Substitutions in an antibody Fv against the sulfur carrier protein ThiS

An arginine on a short helix supplied the only charged side chain in this site on ThiS, a sulfur carrier protein from Bacteroidales. Around it lay small hydrophobic residues and glycine-rich loops with accessible backbone. Nothing here was measured in an experiment: structures and binding effects alike were computed.

The target sequence: MNITINDVPLTLPSGSMLSDALAAKEIKLSGIATALNGTVIPAGRRQSTPLSEGDKIVIIKAFYGG

The starting Fv: VH: QVQLQQSGPGLVKPSQTLSLTCGISGDSITSSFTQWNWLRQSPSRGLEWLGRTYLGKGWENDYAVSMKSRITINPDTSRNQFSLQLNSVTPEDTAVYYCARFKFIEVGGGYEVDYVWGRGTLVTVSS VL: QSVLTQPPSASGTPGQRVTISCSGSSSNIGDGGVNWYQQVPGKPPKLLIYYDENRPSGVSDRFSGSKSGTSASLAISGLQSEDEADYYCEAEDSSTTDEVFGGGTKLTVL

In silico complex, binder last:
Amino acid sequence: MNITINDVPLTLPSGSMLSDALAAKEIKLSGIATALNGTVIPAGRRQSTPLSEGDKIVIIKAFYGG
Amino acid sequence: QVQLQQSGPGLVKPSQTLSLTCGISGDSITSSFTQWNWLRQSPSRGLEWLGRTYLGKGWENDYAVSMKSRITINPDTSRNQFSLQLNSVTPEDTAVYYCARFKFIEVGGGYEVDYVWGRGTLVTVSS
Amino acid sequence: QSVLTQPPSASGTPGQRVTISCSGSSSNIGDGGVNWYQQVPGKPPKLLIYYDENRPSGVSDRFSGSKSGTSASLAISGLQSEDEADYYCEAEDSSTTDEVFGGGTKLTVL
Repeated sequence: MNITINDVPLTLPSGSMLSDALAAKEIKLSGIATALNGTVIPAGRRQSTPLSEGDKIVIIKAFYGG
Repeated sequence: QVQLQQSGPGLVKPSQTLSLTCGISGDSITSSFTQWNWLRQSPSRGLEWLGRTYLGKGWENDYAVSMKSRITINPDTSRNQFSLQLNSVTPEDTAVYYCARFKFIEVGGGYEVDYVWGRGTLVTVSS
Repeated sequence: QSVLTQPPSASGTPGQRVTISCSGSSSNIGDGGVNWYQQVPGKPPKLLIYYDENRPSGVSDRFSGSKSGTSASLAISGLQSEDEADYYCEAEDSSTTDEVFGGGTKLTVL
């Protein structure tokens, strides 16, 4: 399954959740905001938000070291 | 510029339903990157988030855990507005009620957050 | 009882730097983004800081936010009389979908 995070491609197993995409990129979870295909997703829903082929993830992040 | 116009009764009797409406101008309720919130503020409890509605694949709602049994937030796309219904009110529900728009705004190749609050509506729950 | 803990008051003189603390838990401040609001009497809250450290366009760079562990801080440098207001922290709770607030801090400019 091929998706993007801030326009950067990522391949994930079928059935992956939004939280899996963040973990795969080693993105620091504290202080971020996420959207999926133009929908802002609260942190409490990331583990239960399924991804699909071609999904686009947008992240706004705090300026922590990366 | 987005503007939020709240309307509804300022006095509600105990055990009845509090109903408020938030009209939106300068934006669409179906806009991407947008969440529509209800909040309230009282001297005894301070600021409280009540819930939100937003458009994903369909309309989604998130409600405060403390409010889930009594609250409904409904979008109305034809009128470009969203409503709050709070059932079985008591005097402890007396507060200034706010509607607000949380939005990711595209800026300089990235995004920033814009969070605009309405001016608020005092609702008093009293016999 | 507010979920997040703020001091009820703070004070400073013009030109000074003031900090306002906000304490929470791992599921809110630890995991979630922290927002800060200014509220002038008679007006709704205004966003100053979103997701720990970010300033919206139009907010002075005299305001800055930071976070360490389960605590967040708002700093106001070059204190001005118009900074006299109530300040609230808010955090996203990752164990629910709730947004939770602090009790507010009344800032007096002496």

Numbering ran sequentially along each chain, without an antibody scheme. Below, binder residues carry the label heavy or light, and all others belong to the target.

In the starting model, heavy F33, F104 and Y111 covered a hydrophobic patch formed by target A33, A35, V40, V58 and I60. Heavy E60 and D62 made salt bridges with the arginine, target R45, while light Y51 lay along target G31, I32 and A33.

1. For the light D52N variant, binding was expected to be weaker than the starting design's. In CDR-L2, acid and amide alike only grazed target S30 and G31. The salt bridge from heavy E60 to R45 disappeared, but the local contacts did not explain the decline.

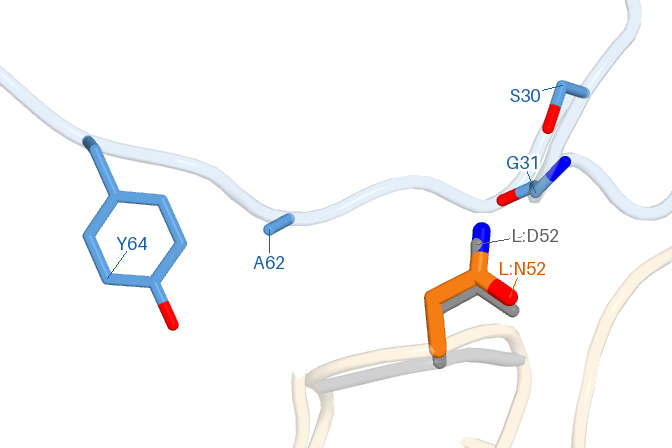
Light D52N near target S30, G31, A62 and Y64, with the old side chain gray, the new one orange and target residues blue. These views use one predicted model apiece and draw its polar contacts as dashes; a bond that most other predictions lack is treated as absent in the text.

2. Heavy F33L/F102L with light E92R was expected to weaken binding greatly. Heavy F33 had rested on target A35, G38 and V58, heavy F102 had brushed V40, and light E92 had hydrogen-bonded to the A43 backbone. The variant could not be placed reliably, so either the lost rings or the reversed charge might have been responsible.

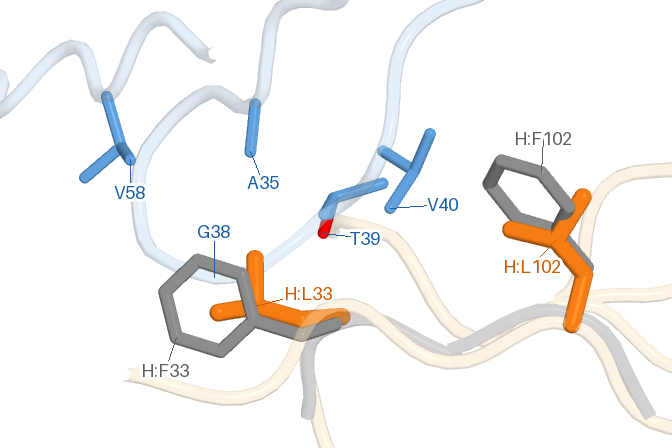
Heavy F33L/F102L laid onto the earlier design's pose, with target A35, G38, T39, V40 and V58.

3. With heavy Q35Y, the Fv was predicted to bind more tightly. This CDR-H1 position kept its packing on target V40 and its hydrogen bond to that residue's backbone, and now also reached P42. Aromatic rings pack well against proline, so tyrosine probably added nonpolar contact without sacrificing the polar one. This became the working design.

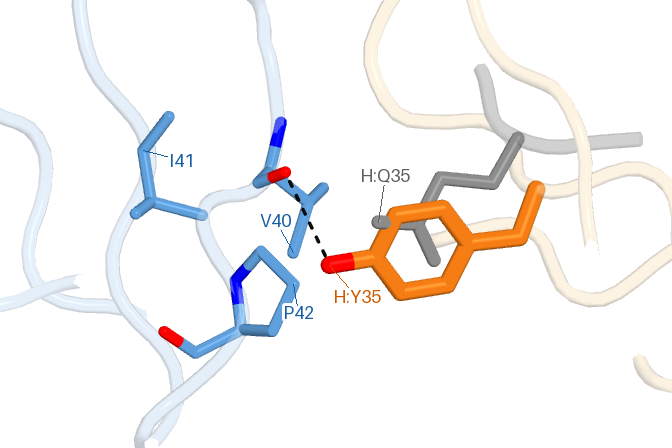
Heavy Q35Y beside target V40, I41 and P42.

4. In the light D31N variant, modelled recognition of the target was poorer. The CDR-L1 aspartate had skimmed target L29, S30 and G31, whereas the asparagine skimmed A43. Such faint contacts offered no clear explanation.

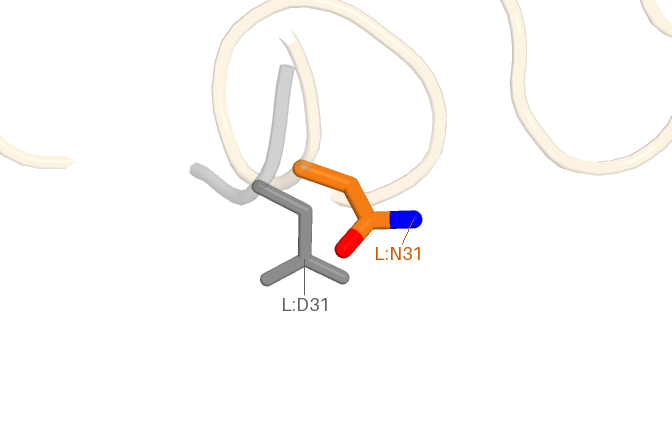
Light D31N, with no target residue close enough to draw.

5. For heavy G110I with light D31N/S94D, binding was expected to be weaker than the working design's. Heavy I110 lost the glycine's faint touch on target F63, while both light positions kept their marginal contacts. Light D31N was a plausible cause, having been unfavorable alone.

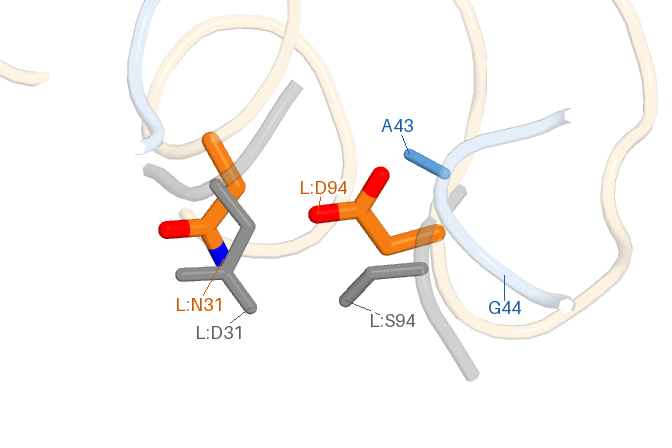
Light D31N/S94D with target A43 and G44.

6. Heavy Y54F with light Y51N was expected to weaken binding sharply. Heavy Y54 had leaned on target T39 and P42, and light Y51 on G31 through A33. No dependable pose emerged afterward. Losing a whole ring from the light chain was chemically more drastic than losing a hydroxyl from the heavy, but the effects were not separated.

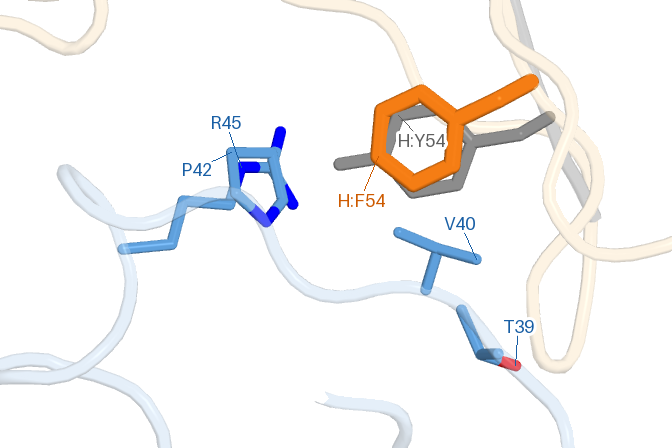
Heavy Y54F with target T39, V40, P42 and R45.

7. With heavy Y35M and light S94L, the Fv was predicted to bind more loosely. The methionine still touched target V40 but gave up the backbone hydrogen bond and the P42 contact. Light L94 settled against A43 and G44, and light E92 gained a hydrogen bond to the G44 backbone, apparently too little to compensate.

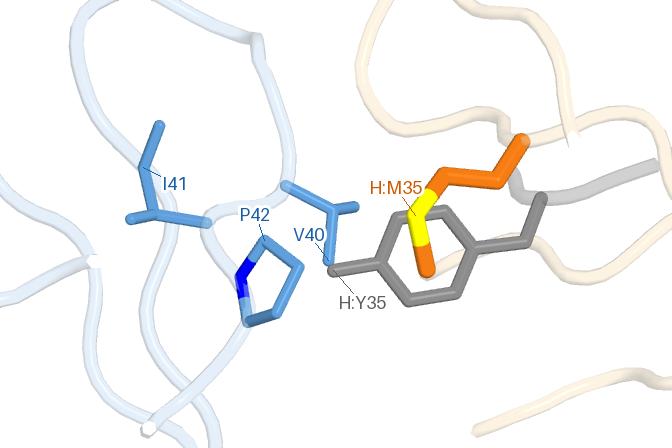
Heavy Y35M beside target V40, I41 and P42.

8. In the variant combining heavy N61W with light N54R/E92M, computed recognition was poorer. Heavy W61 retained a hydrogen bond to target R45 through its own backbone, and light R54 gained packing and a hydrogen bond at A62. Light M92, however, lost the glutamate's hold on P42 and A43. Methionine is a poor substitute for a carboxylate as a hydrogen-bond acceptor, which may have outweighed the gain.

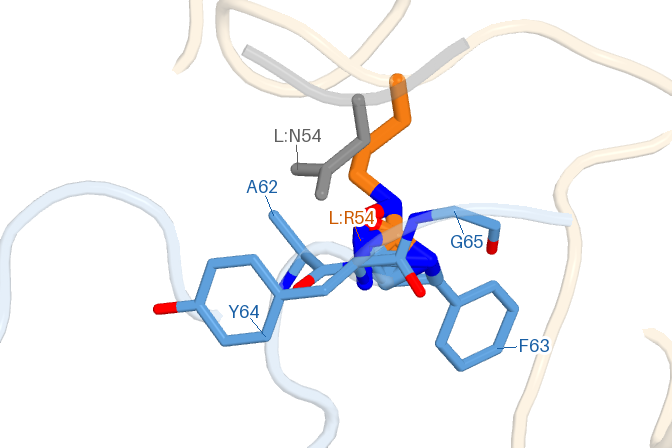
Light N54R near target A62, F63, Y64 and G65.

9. For heavy Y35M/V107I with light D52T, binding was expected to be far weaker than the working design's. Methionine again forfeited the target V40 hydrogen bond and P42 packing, a likely contributor. Heavy position 107 had no stable contact before or after, and light position 52 merely shifted its faint touch from S30 and G31 to G31 and A62. The size of the drop remained unexplained.

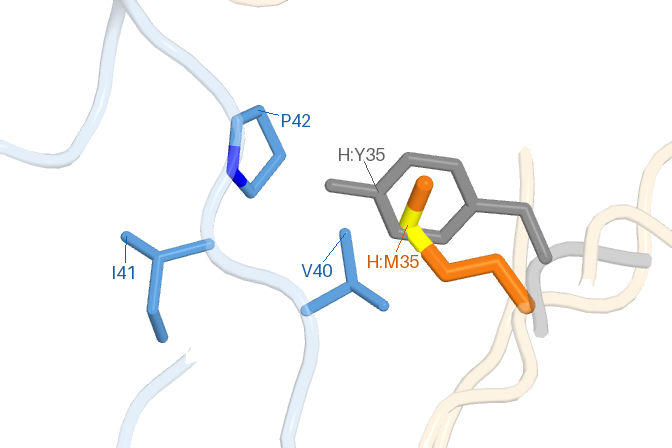
Heavy Y35M with target V40, I41 and P42.

10. Heavy G110I alone was expected to leave binding about as it was. This CDR-H3 position lost a glancing contact with target F63, and heavy R52 came near the similarly charged R45, with little apparent net cost. The substitution was not kept at this step.

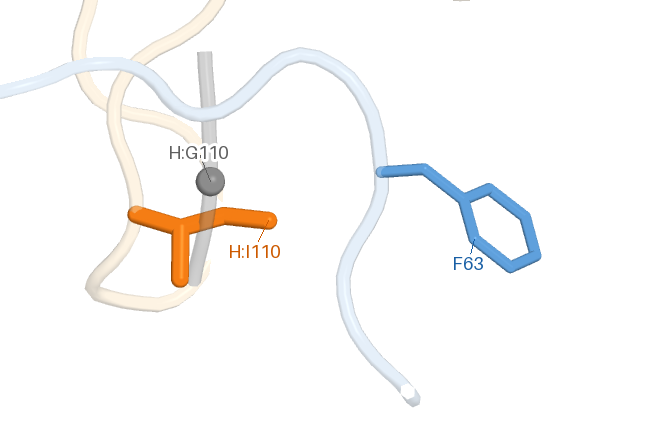
Heavy G110I near target F63.

11. With heavy G110I/Y111L and light S94D, the Fv was predicted to bind more tightly. Heavy L111 kept target I60 but released V58, heavy I110 made no lasting contact, and light D94 only brushed G44. Heavy R52 again approached R45. The benefit may have come indirectly through CDR-L3, where light E92 gained a hydrogen bond to the G44 backbone and light T97 gained one to R45. No single substitution could be credited, and all three entered the working design.

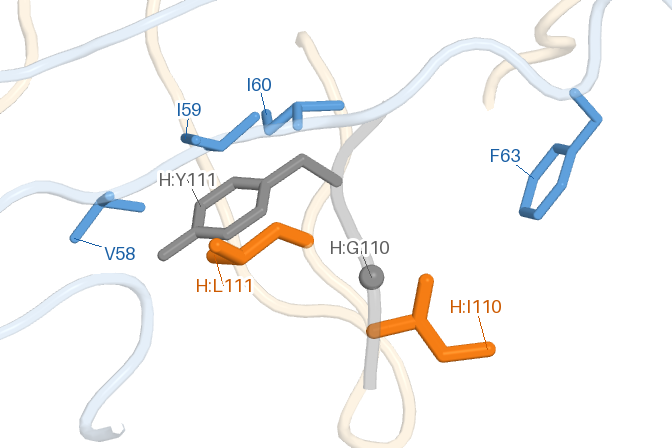
Heavy G110I/Y111L with target V58, I59, I60 and F63.

12. In the light P56V variant, predicted recognition was much poorer. Neither side chain engaged the target steadily, yet the newly acquired hydrogen bonds to target G44 and R45 vanished. Proline restricts the backbone, so its removal from CDR-L2 may have altered how the light chain sat.

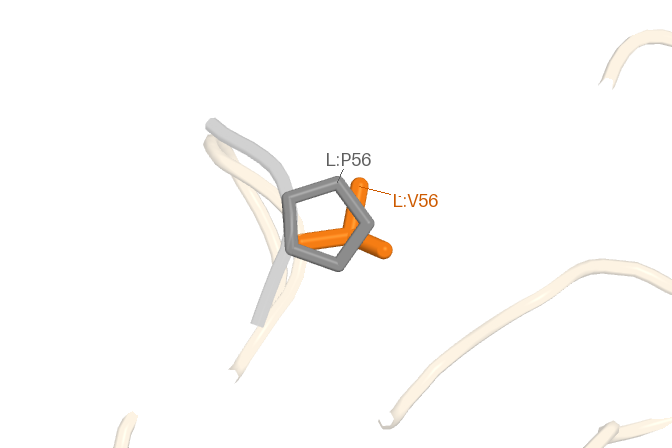
Light P56V, with no target residue near enough to show.

13. For the heavy S32Y variant, binding was expected to be far weaker than the working design's. Tyrosine lay against target G38, as serine had. Elsewhere the heavy chain gained contacts with T39, P42 and R45, while the light chain lost its hydrogen bonds to G44 and R45. The extra bulk perhaps tilted the Fv at the light chain's expense.

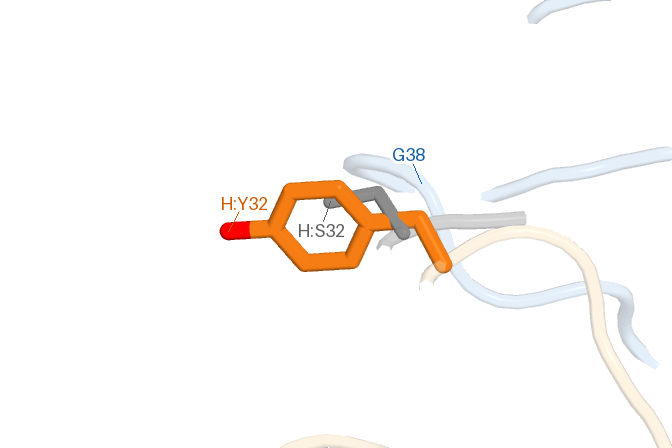
Heavy S32Y beside target G38.

14. Light E92Y was expected to weaken binding severely. The glutamate had fitted against target P42 and A43 and hydrogen-bonded to the backbone of A43 and G44; with tyrosine, the pose became uncertain. Backbone amides at the start of a helix suit a carboxylate, which could explain why variants with arginine, methionine or tyrosine here all fared poorly.

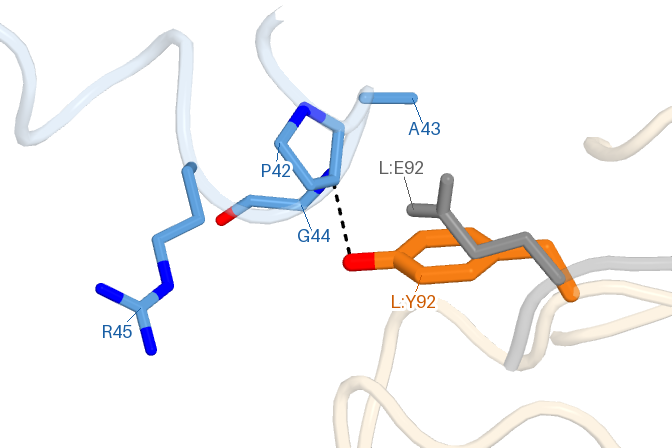
Light E92Y with target P42, A43, G44 and R45.

15. With heavy Y35Q/L111Y and light G32V, the Fv was predicted to bind much more loosely. Heavy Q35 preserved the target V40 hydrogen bond, heavy Y111 regained V58, and heavy I110 met F63. Light V32 now grazed A43, while light Y51 lost I32. Undoing the favorable tyrosine at heavy 35 probably contributed, and replacing a flexible glycine may have added strain.

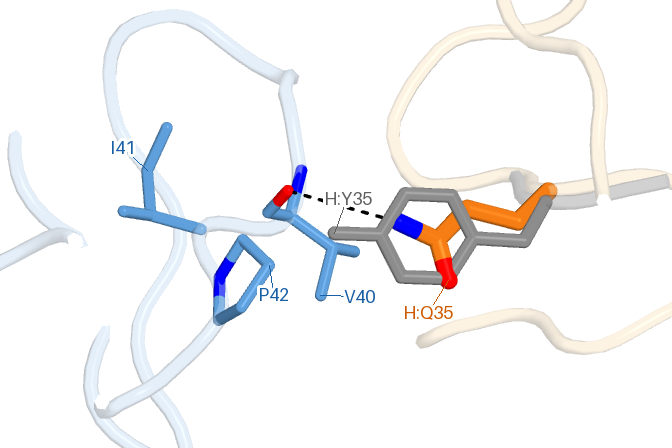
Heavy Y35Q beside target V40, I41 and P42.

16. In the heavy E60L/L111W variant, modelled recognition was better. The tryptophan spanned target V58 and I60, where leucine had reached only I60. Heavy E60 had no stable contact by this stage, and its replacement just skimmed R45. The pose shifted: heavy F33 traded V58 for V40 and I60, heavy Y35 regained P42, heavy F104 left T34, and heavy R52 no longer crowded R45. Broader hydrophobic coverage and less repulsion were plausible reasons, although neither substitution was tested alone. Both were carried forward.

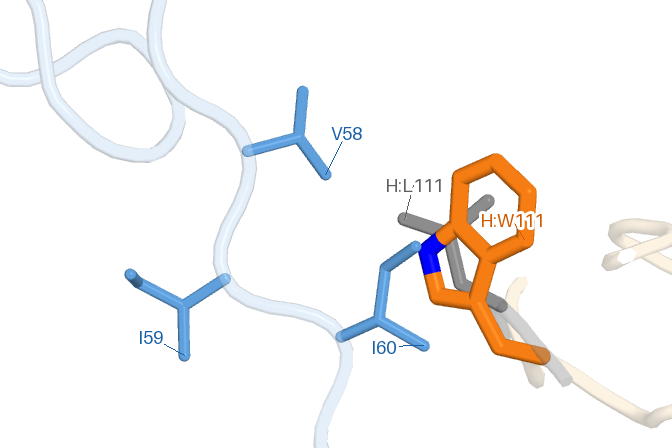
Heavy L111W with target V58, I59 and I60.

17. For light D31N on this background, binding was expected to be on par with the working design's. The aspartate's faint contacts with target L29 and S30 disappeared, and the substitution was not adopted. It had been unfavorable in variant 4, so its effect seemed to depend on the surrounding interface.

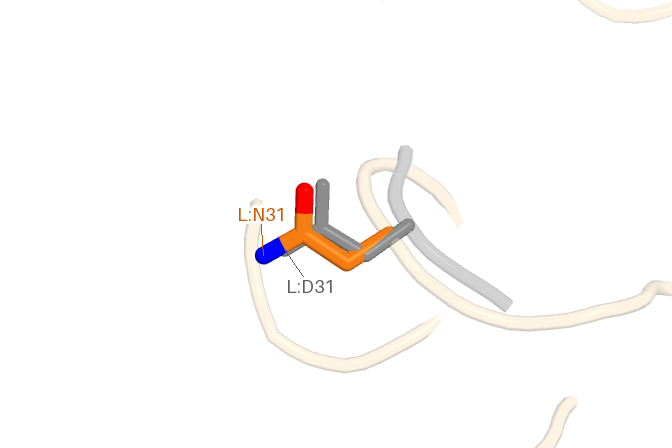
Light D31N, with no target residue within drawing range.

The best design was variant 16, carrying heavy Q35Y/E60L/G110I/Y111W and light S94D. It was predicted to bind far better than the start, with a confidently modelled interface.

Its sequence: VH: QVQLQQSGPGLVKPSQTLSLTCGISGDSITSSFTYWNWLRQSPSRGLEWLGRTYLGKGWLNDYAVSMKSRITINPDTSRNQFSLQLNSVTPEDTAVYYCARFKFIEVGGIWEVDYVWGRGTLVTVSS VL: QSVLTQPPSASGTPGQRVTISCSGSSSNIGDGGVNWYQQVPGKPPKLLIYYDENRPSGVSDRFSGSKSGTSASLAISGLQSEDEADYYCEAEDDSTTDEVFGGGTKLTVL

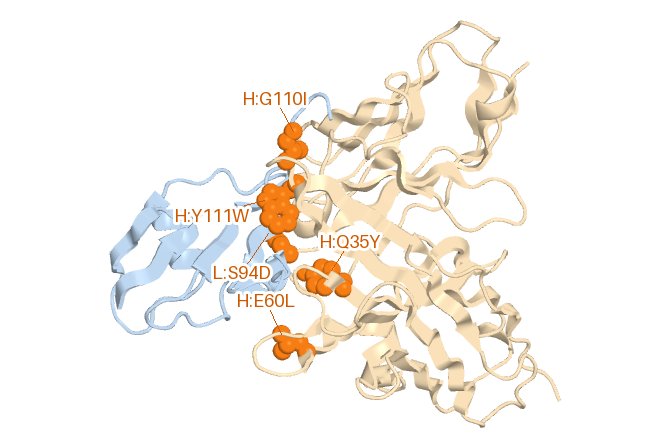
The whole final complex, with the target pale blue, the binder pale orange and side chains that differ from the start as orange spheres.

Taken together, the predictions favored aromatic cover for the target's hydrophobic surface: heavy F33, F104 and W111 over target A33, A35, V40, V58 and I60, and light Y51 along G31 through A33. The clearest preferences were for side chains that combined packing with a hydrogen bond to target backbone, namely tyrosine at heavy 35 for V40 and P42, and glutamate at light 92 for A43. Target R45 kept an acidic partner in heavy D62 and a hydrogen bond from heavy Y54, while the acid at heavy 60 was dispensable in the final setting. The predictions disfavored a bulky ring at heavy 32, methionine at heavy 35, loss of the light 92 carboxylate, and valine in place of light P56, even though that proline lay outside the contact surface.